The surface covered by this nanobody consisted of a loop and neighboring helices of a bacterial phospholipid/glycerol acyltransferase domain-containing protein. All complexes here were modeled, so the binding outcomes are predictions too, not measurements. Numbering is sequential along each chain and follows no antibody scheme.

Target: MRTNYTRREEGEYNLFRTLFQKFVCTGLYATYCKTVFDLKIEGYREELKDKKFIVAGNHISAIDPFLVPHAIKKPVAFMAKKELFEGFWSRLYMDFLGAFAVDRDKLGVSTIKTALTIKNTNWTLGFFPQGTRQQKEEFSNITRGFATLAKATKCDILPVAIIGADEKSRHPFKSKIILKIGKLIPYSNNIDEMVDQWGDAISKLTGTKYTPRNKE

Starting binder: QVQLQESGGGLVQAGGSLRLSCAASERTDGIVEIGWFRQGPGKEREFAAAIALYVGSTYYADSVKGRFTISRDNDKNTVYLQMNSLKPDDTAVYYCAAALLLYLNGPPRPEYFDYWGQGTQVTVSS

The two are predicted to dock like this:
């Protein structure tokens, strides 16, 4: 069933979509990465099974959205740029994965309601707050959208660092891909603090440098 | 489609208080932010306070921080602006405005708001 890119109903997060995402993420991508890149998951804790959170990862490769659901053992509805829903094939693929469209700079009611709807399902909201910018030694261009939605949904934020997945530097059977699951960032009323706490968490987990928005 | 009606304006002495109300004529499901703007004599319209309805965040201009409080009731149809410790400089027409998009960067600006009320006069005497 096709719906608009910013609004999804609770029934769209059904058993079929859950099993489809699990097959793609764990059955295909994680299995391949375990074999070829010695994929390792660090920091998973059983208490995460019973907690409601949103997951926010750094974004360094095209395979990142498929590794995160495997790492946290939950289906993830990723927020994606609305431009990814413009092509017929990319739209179809995003639709099957349960992704929904977001604008980085502004939120409409449809996107906010979709985030609230996903909270009421067994699915987890997922974000890549860095957007599409290349991250080398430091990063500072963190969007507020994920933290604004965390406040709206009253969910803690689970940082997940993705290491070694960059296509240019990884080598089959020689390189290792590691996903590190950080400590939950408590929900707060201060959006900029949540953004900075996420930046600091990713910096610590990856060894990259984060420049907070308040010091720019 | 949405009509906003302000009420609660009037004349008050310096140091006094007023509570402005903004009522929507219809359901507000599409509205993500409601704000108050004011325009003093010979001045441009300026931001006073805003509330992001689904997020719950409130924002205040520096000139009113600590004196004004924006809030809403549980039914989402009415937003209030409690104005305490009023000064003659607060004299203005106060406008209620509603937005369909929540802009995430920078302070609320008049061009971000899609629906406007007619305004209510607040006059603060010395």
């Amino acid at each position: 069933m096709r719906t608009n890119y910013t609004r999804r109903e609770e029934g769209e997060y059904n058993l079929f979509r859950t099993l489809f995402q699990k097959f793609v993420c764990t059955g295909l991508y994680a299995t391949y990465c375990k074999t070829v890149f010695d994929l390792k998951i660090e920091g998973y804790r059983e208490e995460l099974k019973d907690k409601k959170f949103i997951v926010a990862g750094n974004h360094i490769s095209a395979i990142d959205p498929f590794l995160v659901p495997h790492a946290i053992k939950k289906p993830v509805a990723f927020m994606a740029k609305k431009e990814l829903f413009e092509g017929f094939w990319s739209r179809l693929y995003m639709d099957f994965l349960g992704a929904f469209a977001v604008d980085r700079d502004k939120l409409g009611v449809s996107t906010i309601k979709t985030a609230l709807t996903i909270k009421n399902t067994n699915w987890t909201l997922g974000f890549f707050p860095q957007g599409t910018r290349q991250q080398k030694e430091e990063f500072s261009n963190i969007t507020r959208g994920f933290a604004t939605l965390a406040k709206a949904t009253k969910c803690d934020i689970l940082p997940v660092a993705i290491i070694g997945a960059d296509e240019k530097s990884r080598h089959p059977f020689k390189s290792k891909i590691i996903l590190k699951i950080g400590k939950l960032i408590p929900y707060s009323n201060n959006i900029d603090e949540m953004v900075d706490q996420w930046g600091d968490a990713i910096s610590k987990l990856t060894g990259t440098k984060y420049t907070p928005r308040n010091k720019e | 489609q949405v009509q906003l009606q302000e009420s609660g304006g009037g004349l008050v002495q310096a140091g006094g208080s007023l509570r402005l109300s903004c009522a929507a004529s219809e359901r507000t499901d599409g509205i993500v932010e409601i704000g108050w703007f004011r325009q003093g004599p010979g001045k441009e319209r300026e931001f006073a306070a805003a509330i992001a309805l689904y997020v719950g965040s409130t924002y205040y201009a520096d000139s009113v921080k600590g004196r004004f409080t924006i809030s809403r009731d549980n039914d989402k149809n009415t937003v209030y602006l409690q104005m305490n410790s009023l000064k003659p400089d607060d004299t203005a027409v106060y406008y209620c405005a509603a937005a369909l998009l929540l802009y995430l960067n920078g302070p609320p600006r008049p061009e971000y708001f899609d629906y406007w009320g007619q305004g209510t006069q607040v006059t603060v005497s010395s």

Initially, the binder's CDR3 ran along the target loop at Asp105 to Leu107, forming backbone hydrogen bonds through Leu102 and Leu104. CDR1 met target Val109, while CDR2 covered Val109, Ile112, Lys113, Thr148 and Lys151. Substitutions were all in the binder, each variant being built on the best design so far, the template.

## Variant 1

Under G30A+G56K, predicted affinity moved downward. Ala30 in CDR1 only grazed target Val109, as glycine had. Lys56 in CDR2 gained a backbone hydrogen bond to target Lys151, but binder Tyr54 lost touch with target Lys113. Placing one lysine near another may have been unfavorable, though neither substitution was tested alone.

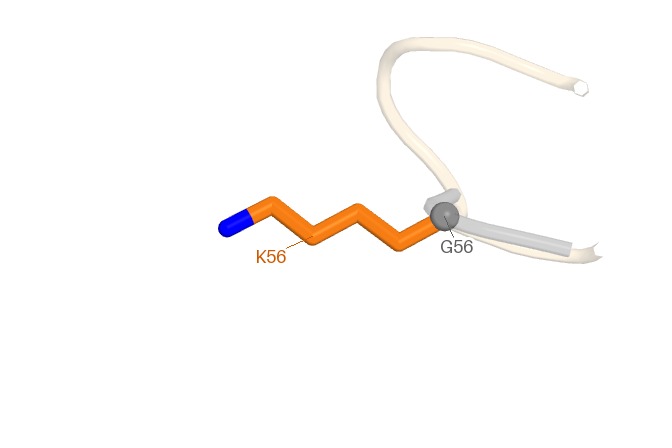
G56K, with no target residue near enough to draw; close-ups show old side chains in gray, new ones in orange and target residues in blue. The close-ups each come from a single predicted structure, whose polar contacts are dashed; the description keeps to bonds found in a majority of the models.

## Variant 2

In the G30P+S57A+L101D+L104A variant, the modeled association was far weaker than in the template, with no reliable pose. Binder Ser57 had hydrogen-bonded to target Lys151, Leu101 had rested against Lys106, and Leu104 had fitted among Asp105, Leu107 and Thr148. The alanines removed a hydroxyl and much nonpolar bulk, while proline restricted CDR1. Any of these could have contributed.

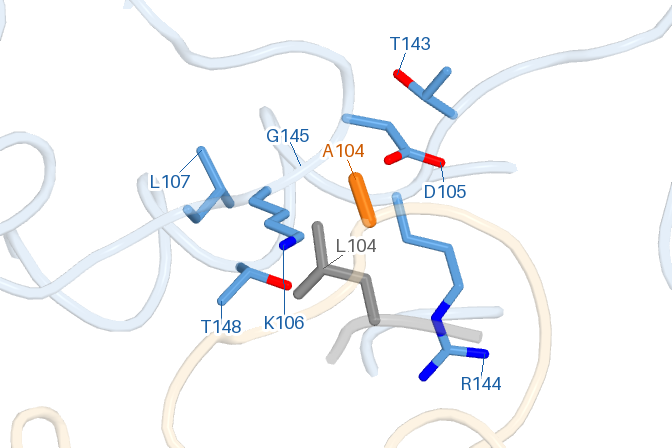
L104A beside target Asp105, Leu107, Arg144 and Thr148.

## Variant 3

Carrying V32I, the nanobody was predicted to be a stronger binder than the template. Val32 in CDR1 had reached only target Val109, whereas isoleucine also met Leu107, Gly108 and Ile112. The extra carbon apparently filled this nonpolar patch better, outweighing the loss of binder Tyr54's contact with target Lys113. This became the template.

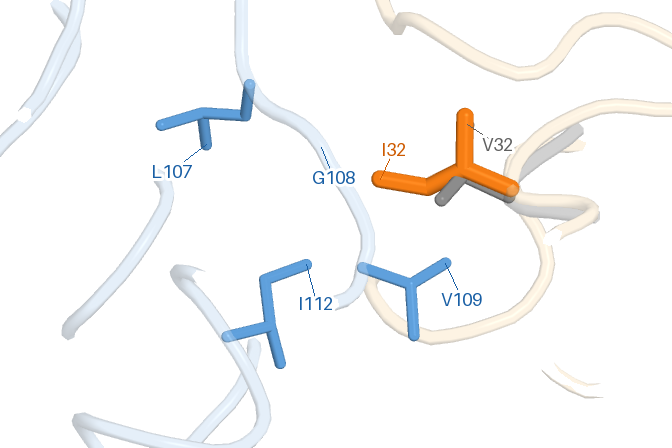
V32I with target Leu107, Gly108, Val109 and Ile112.

## Variant 4

Under I32V+G56D, computed affinity fell sharply, and the binder could not be placed with confidence. Valine gave back the reach just gained, and aspartate replaced a CDR2 glycine at the edge of target Lys151. Since the starting design had held a pose with Val32, Asp56 probably contributed in this background.

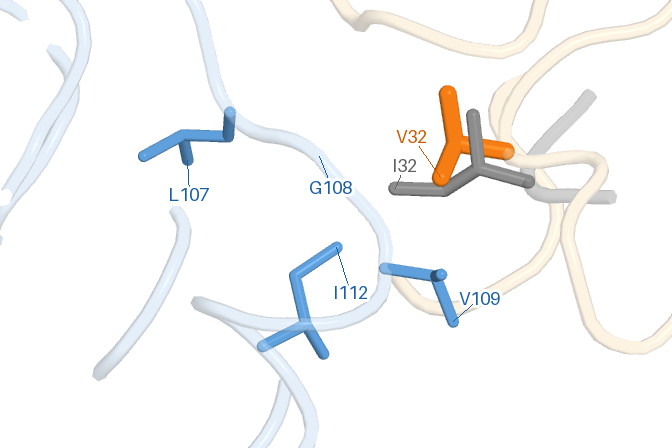
I32V at target Leu107, Gly108, Val109 and Ile112.

## Variant 5

In the G30Y+N105E variant, the predicted interaction was stronger than in the template. Binder Asn105 had by then only brushed target Asp105, Arg144 and Arg213. Glutamate, longer and negatively charged, lay against Arg144 and formed a salt bridge with Arg213. Tyr30 stayed marginal to target Val109, and binder Leu104 lost contact with target Leu107. The salt bridge was the likelier explanation, but was not isolated. Both substitutions were kept.

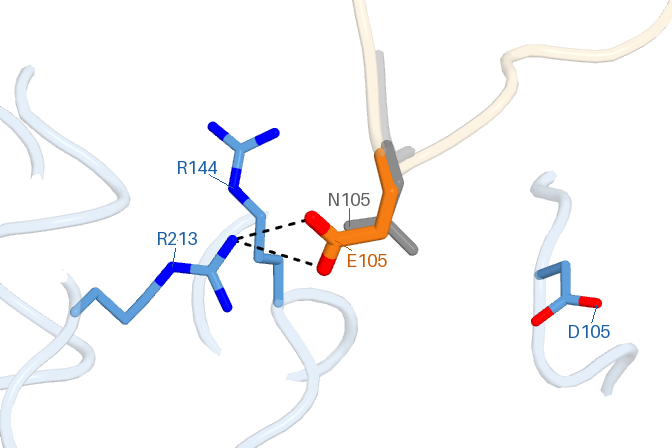
N105E among target Asp105, Arg144 and Arg213.

## Variant 6

Carrying Y54W+L102T, the design was expected to bind far more weakly than the template, and its pose was uncertain. Tyr54 in CDR2 had covered target Val109 and Ile112, where tryptophan may have been too bulky. Leu102 in CDR3 had paired its backbone with target Leu107, an arrangement that a small, polar threonine may have supported poorly.

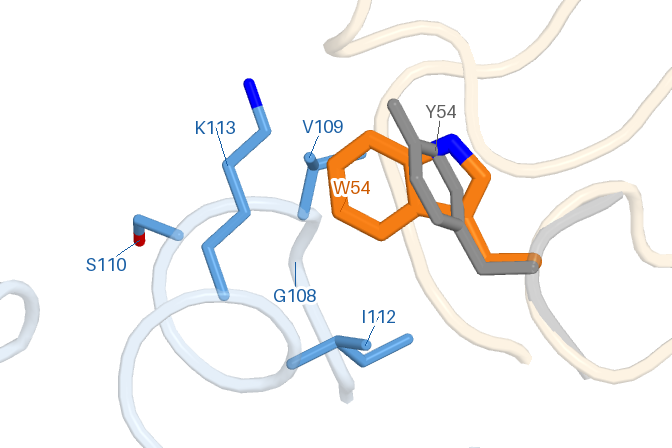
Y54W laid onto the earlier design's pose, near target Val109, Ile112 and Lys113.

## Variant 7

Under Y54M+L102V, predicted affinity dropped steeply, again without a dependable pose. Methionine replaced the flat ring over target Val109 and Ile112 with a flexible chain, and valine shortened the residue facing target Leu107. Both were hydrophobic, so that property alone was evidently insufficient, although either could have been responsible.

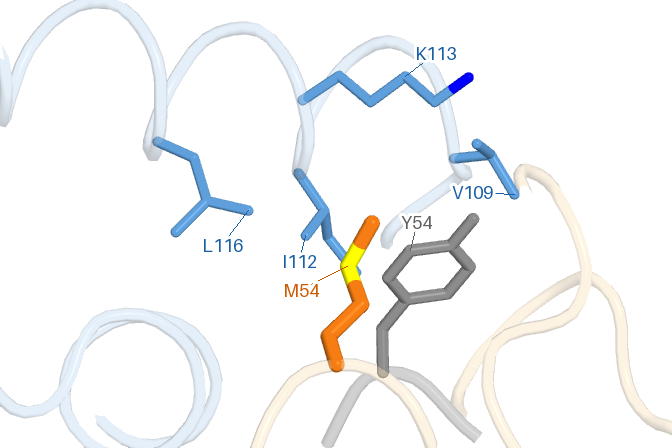
Y54M near target Val109, Ile112, Lys113 and Leu116.

## Variant 8

In the L102F variant, modeled binding was much weaker than in the template, and no trustworthy pose emerged. Leucine's main contact, with target Leu107, had used its backbone, which phenylalanine shares. The contacts therefore did not explain the loss; perhaps the ring disturbed CDR3 in this setting.

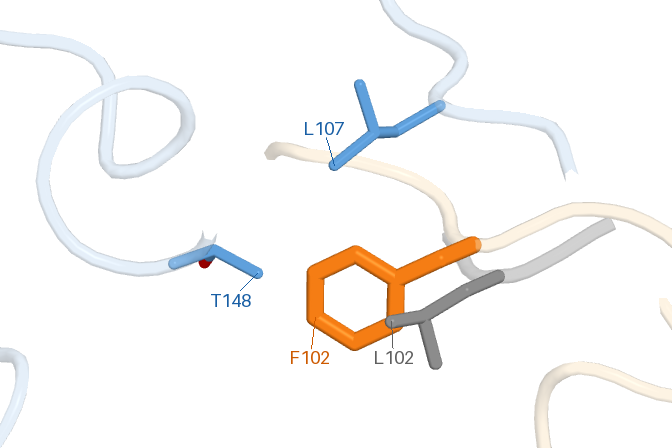
L102F next to target Leu107 and Thr148.

## Variant 9

Carrying V55I+L101W+L102F+Y112R, the nanobody was predicted to bind more strongly than the template. Ile55 in CDR2 kept valine's contacts with target Thr148 and Lys151 and added Ile112. Trp101 extended leucine's coverage from target Lys106 to Leu107 and Gly108. Phe102 retained the backbone bond to target Leu107 and reached Thr148, while binder position 112 made no stable contact before or after.

Elsewhere, binder Leu104 regained target Leu107 and picked up Gly145, though a salt bridge between binder Asp29 and target Lys113 disappeared. Broader nonpolar coverage plausibly drove the gain. Phe102 had been damaging alone, so its effect apparently depended on the accompanying substitutions. All four entered the template.

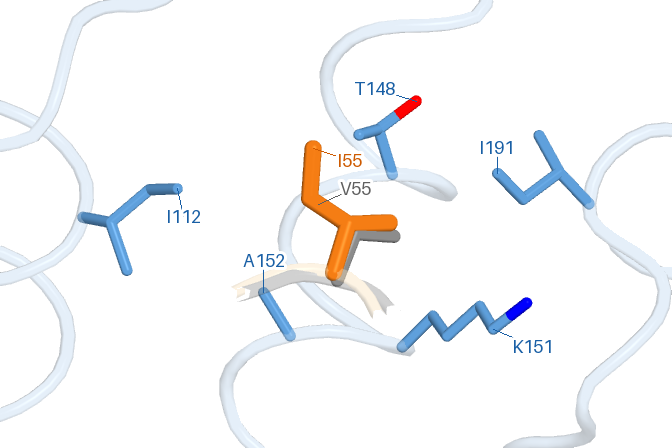
V55I with target Ile112, Thr148, Lys151, Ala152 and Ile191.

## Variant 10

Under Y30G+I32V+W101E+E105N, computed affinity moved far downward. Binder Glu101 formed a salt bridge with target Lys106 but gave up tryptophan's contacts with Leu107 and Gly108. Val32 retreated to target Val109 alone, Asn105 offered target Arg213 a hydrogen bond in place of a salt bridge, and Gly30 remained peripheral. The new ion pair seemingly could not offset these losses.

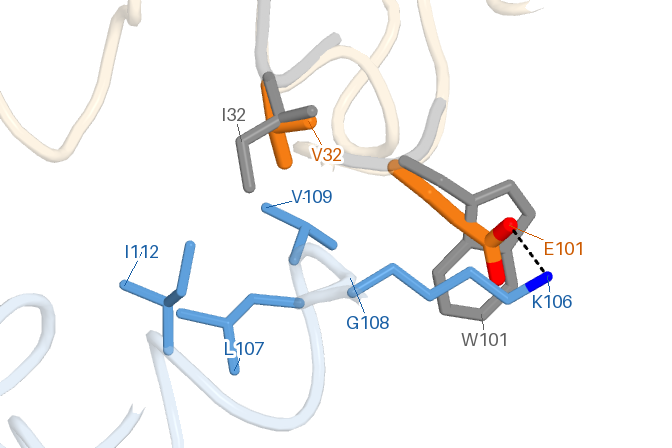
I32V and W101E along target Lys106, Leu107, Gly108, Val109 and Ile112.

## Variant 11

In the S57E+F102V variant, the predicted interaction was weaker than in the template. Binder Glu57 turned serine's hydrogen bond with target Lys151 into a salt bridge and touched Ile191. Val102 kept the backbone bond and leaned on target Leu107, but lost Thr148, and binder Ile32 slipped off Leu107. Poorer packing may have outweighed the charge pairing, though glutamate's own effect remained unknown.

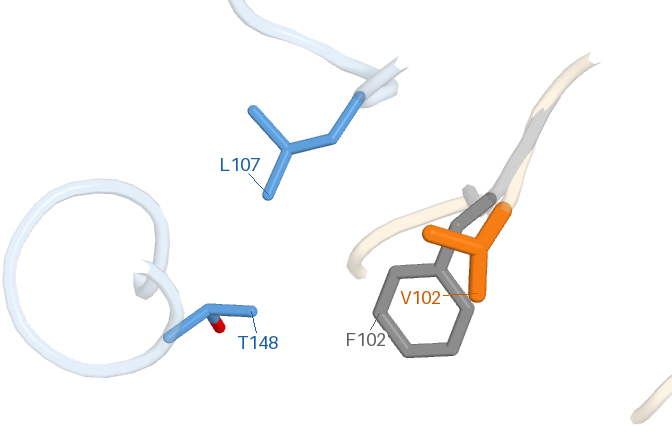
F102V beside target Leu107 and Thr148.

## Variant 12

Carrying I31R+I32V+I55V+L104R, the design was expected to be a much weaker binder than the template and had no convincing pose. The valines shortened two side chains that had reached target Ile112, and Arg31 added charge at the fringe of target Val109. Binder Leu104 had nestled against target Leu107, Gly145 and Thr148, so arginine there, close to target Arg144, was a plausible but unproven culprit.

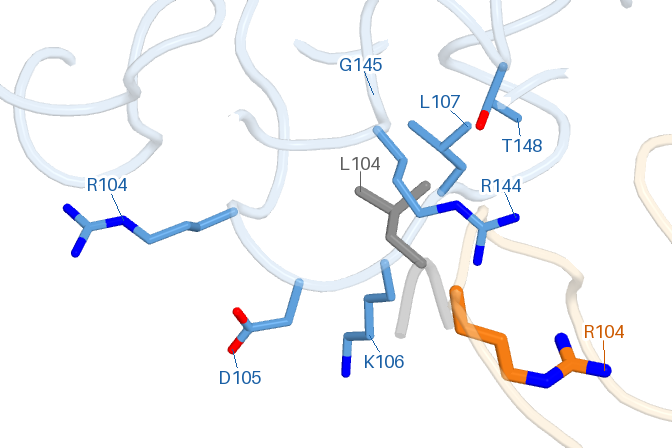
L104R laid onto the earlier design's pose, near target Asp105, Leu107, Arg144 and Thr148.

## Variant 13

Under G56D+L100R, predicted affinity hardly moved, and the template stayed. Like their predecessors, binder Asp56 only skimmed target Lys151, and Arg100 in CDR3 only skimmed Leu107 and Gly108. Binder Ile32 lost target Leu107 at no evident net cost. Compared with variant 4, this suggested that tolerance of Asp56 depended on the rest of the binder.

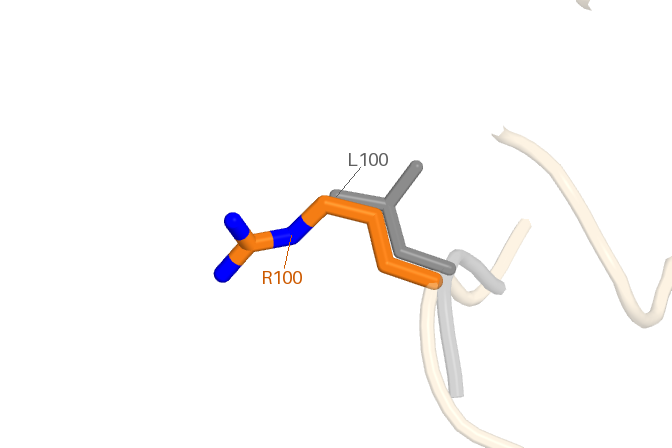
L100R, with no target residue close enough to be shown.

## Variant 14

In the I31M+F102I+Y103E+E105L variant, modeled binding was far weaker than in the template, and the pose was unresolved. The substitutions removed the binder's rings against target Thr148 (Phe102) and Lys106 (Tyr103), and leucine could not replace Glu105's salt bridge to target Arg213. Position 31 had been marginal, making CDR3 the likelier source of the loss.

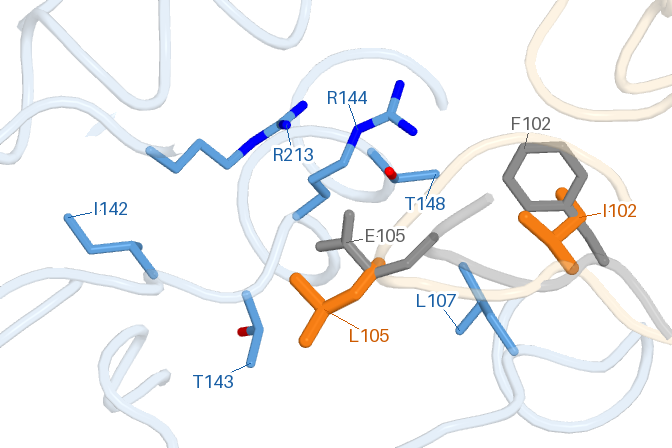
F102I and E105L near target Leu107, Arg144, Thr148 and Arg213.

## Variant 15

Carrying I32V+E105N, the nanobody was predicted to be a weaker binder than the template. Val32 held target Gly108 and Val109 but lost Leu107 and Ile112. Asn105 left target Arg144 and made only a hydrogen bond to Arg213, while binder Tyr54 recovered target Lys113. The decline was smaller than in variant 10, implying that Y30G, W101E or both had added to the damage there.

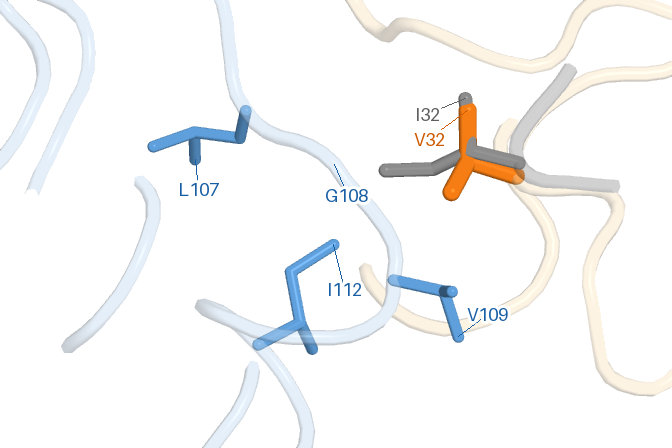
I32V facing target Leu107, Gly108, Val109 and Ile112.

## Variant 16

Under L100R alone, computed affinity was essentially unchanged, and the substitution was not kept. Either side chain made only glancing contact with target Leu107 and Gly108, which probably explained why a charge was tolerated.

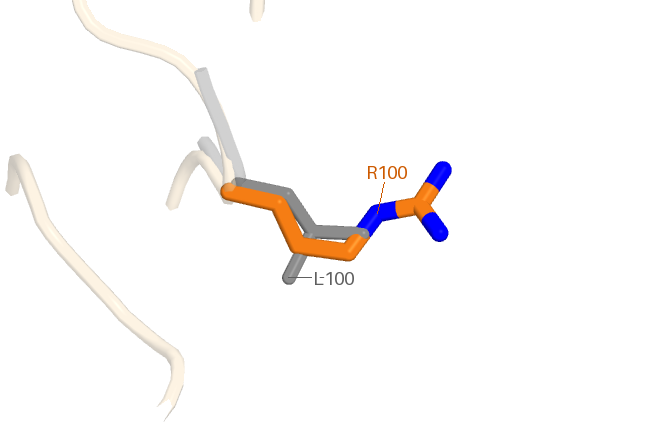
L100R, with no target residue within drawing range.

## What the predictions favored

The best design was variant 9, carrying G30Y+V32I+V55I+L101W+L102F+N105E+Y112R relative to the start. Its predicted binding was far better than the starting design's, although its modeled interface was only moderately confident.

Final binder: QVQLQESGGGLVQAGGSLRLSCAASERTDYIIEIGWFRQGPGKEREFAAAIALYIGSTYYADSVKGRFTISRDNDKNTVYLQMNSLKPDDTAVYYCAAALWFYLEGPPRPERFDYWGQGTQVTVSS

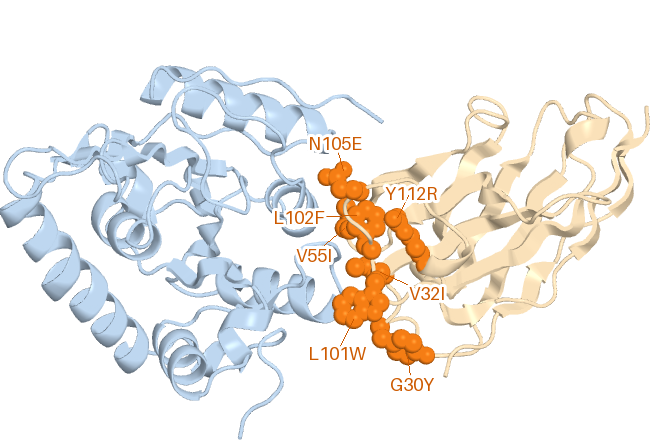
The final complex, with the target in pale blue, the binder in pale orange and side chains differing from the start as orange spheres.

The predictions favored fuller nonpolar coverage of the target from Leu107 to Ile112 and around Thr148. Isoleucine at binder position 32 had the cleanest support, while Ile55, Trp101 and Phe102 were favored only as part of a group. CDR3 was anchored by backbone bonds from binder positions 102 and 104 to target Leu107 and Asp105, with leucine at 104 filling the space beside Thr148. Around this core, the preferred arrangement had binder Tyr54 over target Val109 and Ile112, Tyr103 against Lys106, Ser57 hydrogen-bonding to Lys151, and an acidic Glu105 facing Arg144 and Arg213.

The models argued against shrinking the nonpolar side chains, trading their packing for salt bridges, or replacing Tyr54 or Leu104, though that evidence came largely from combined substitutions. Binder position 100 accepted leucine or arginine, whereas choices at 56 and 102 appeared to depend on the surrounding sequence.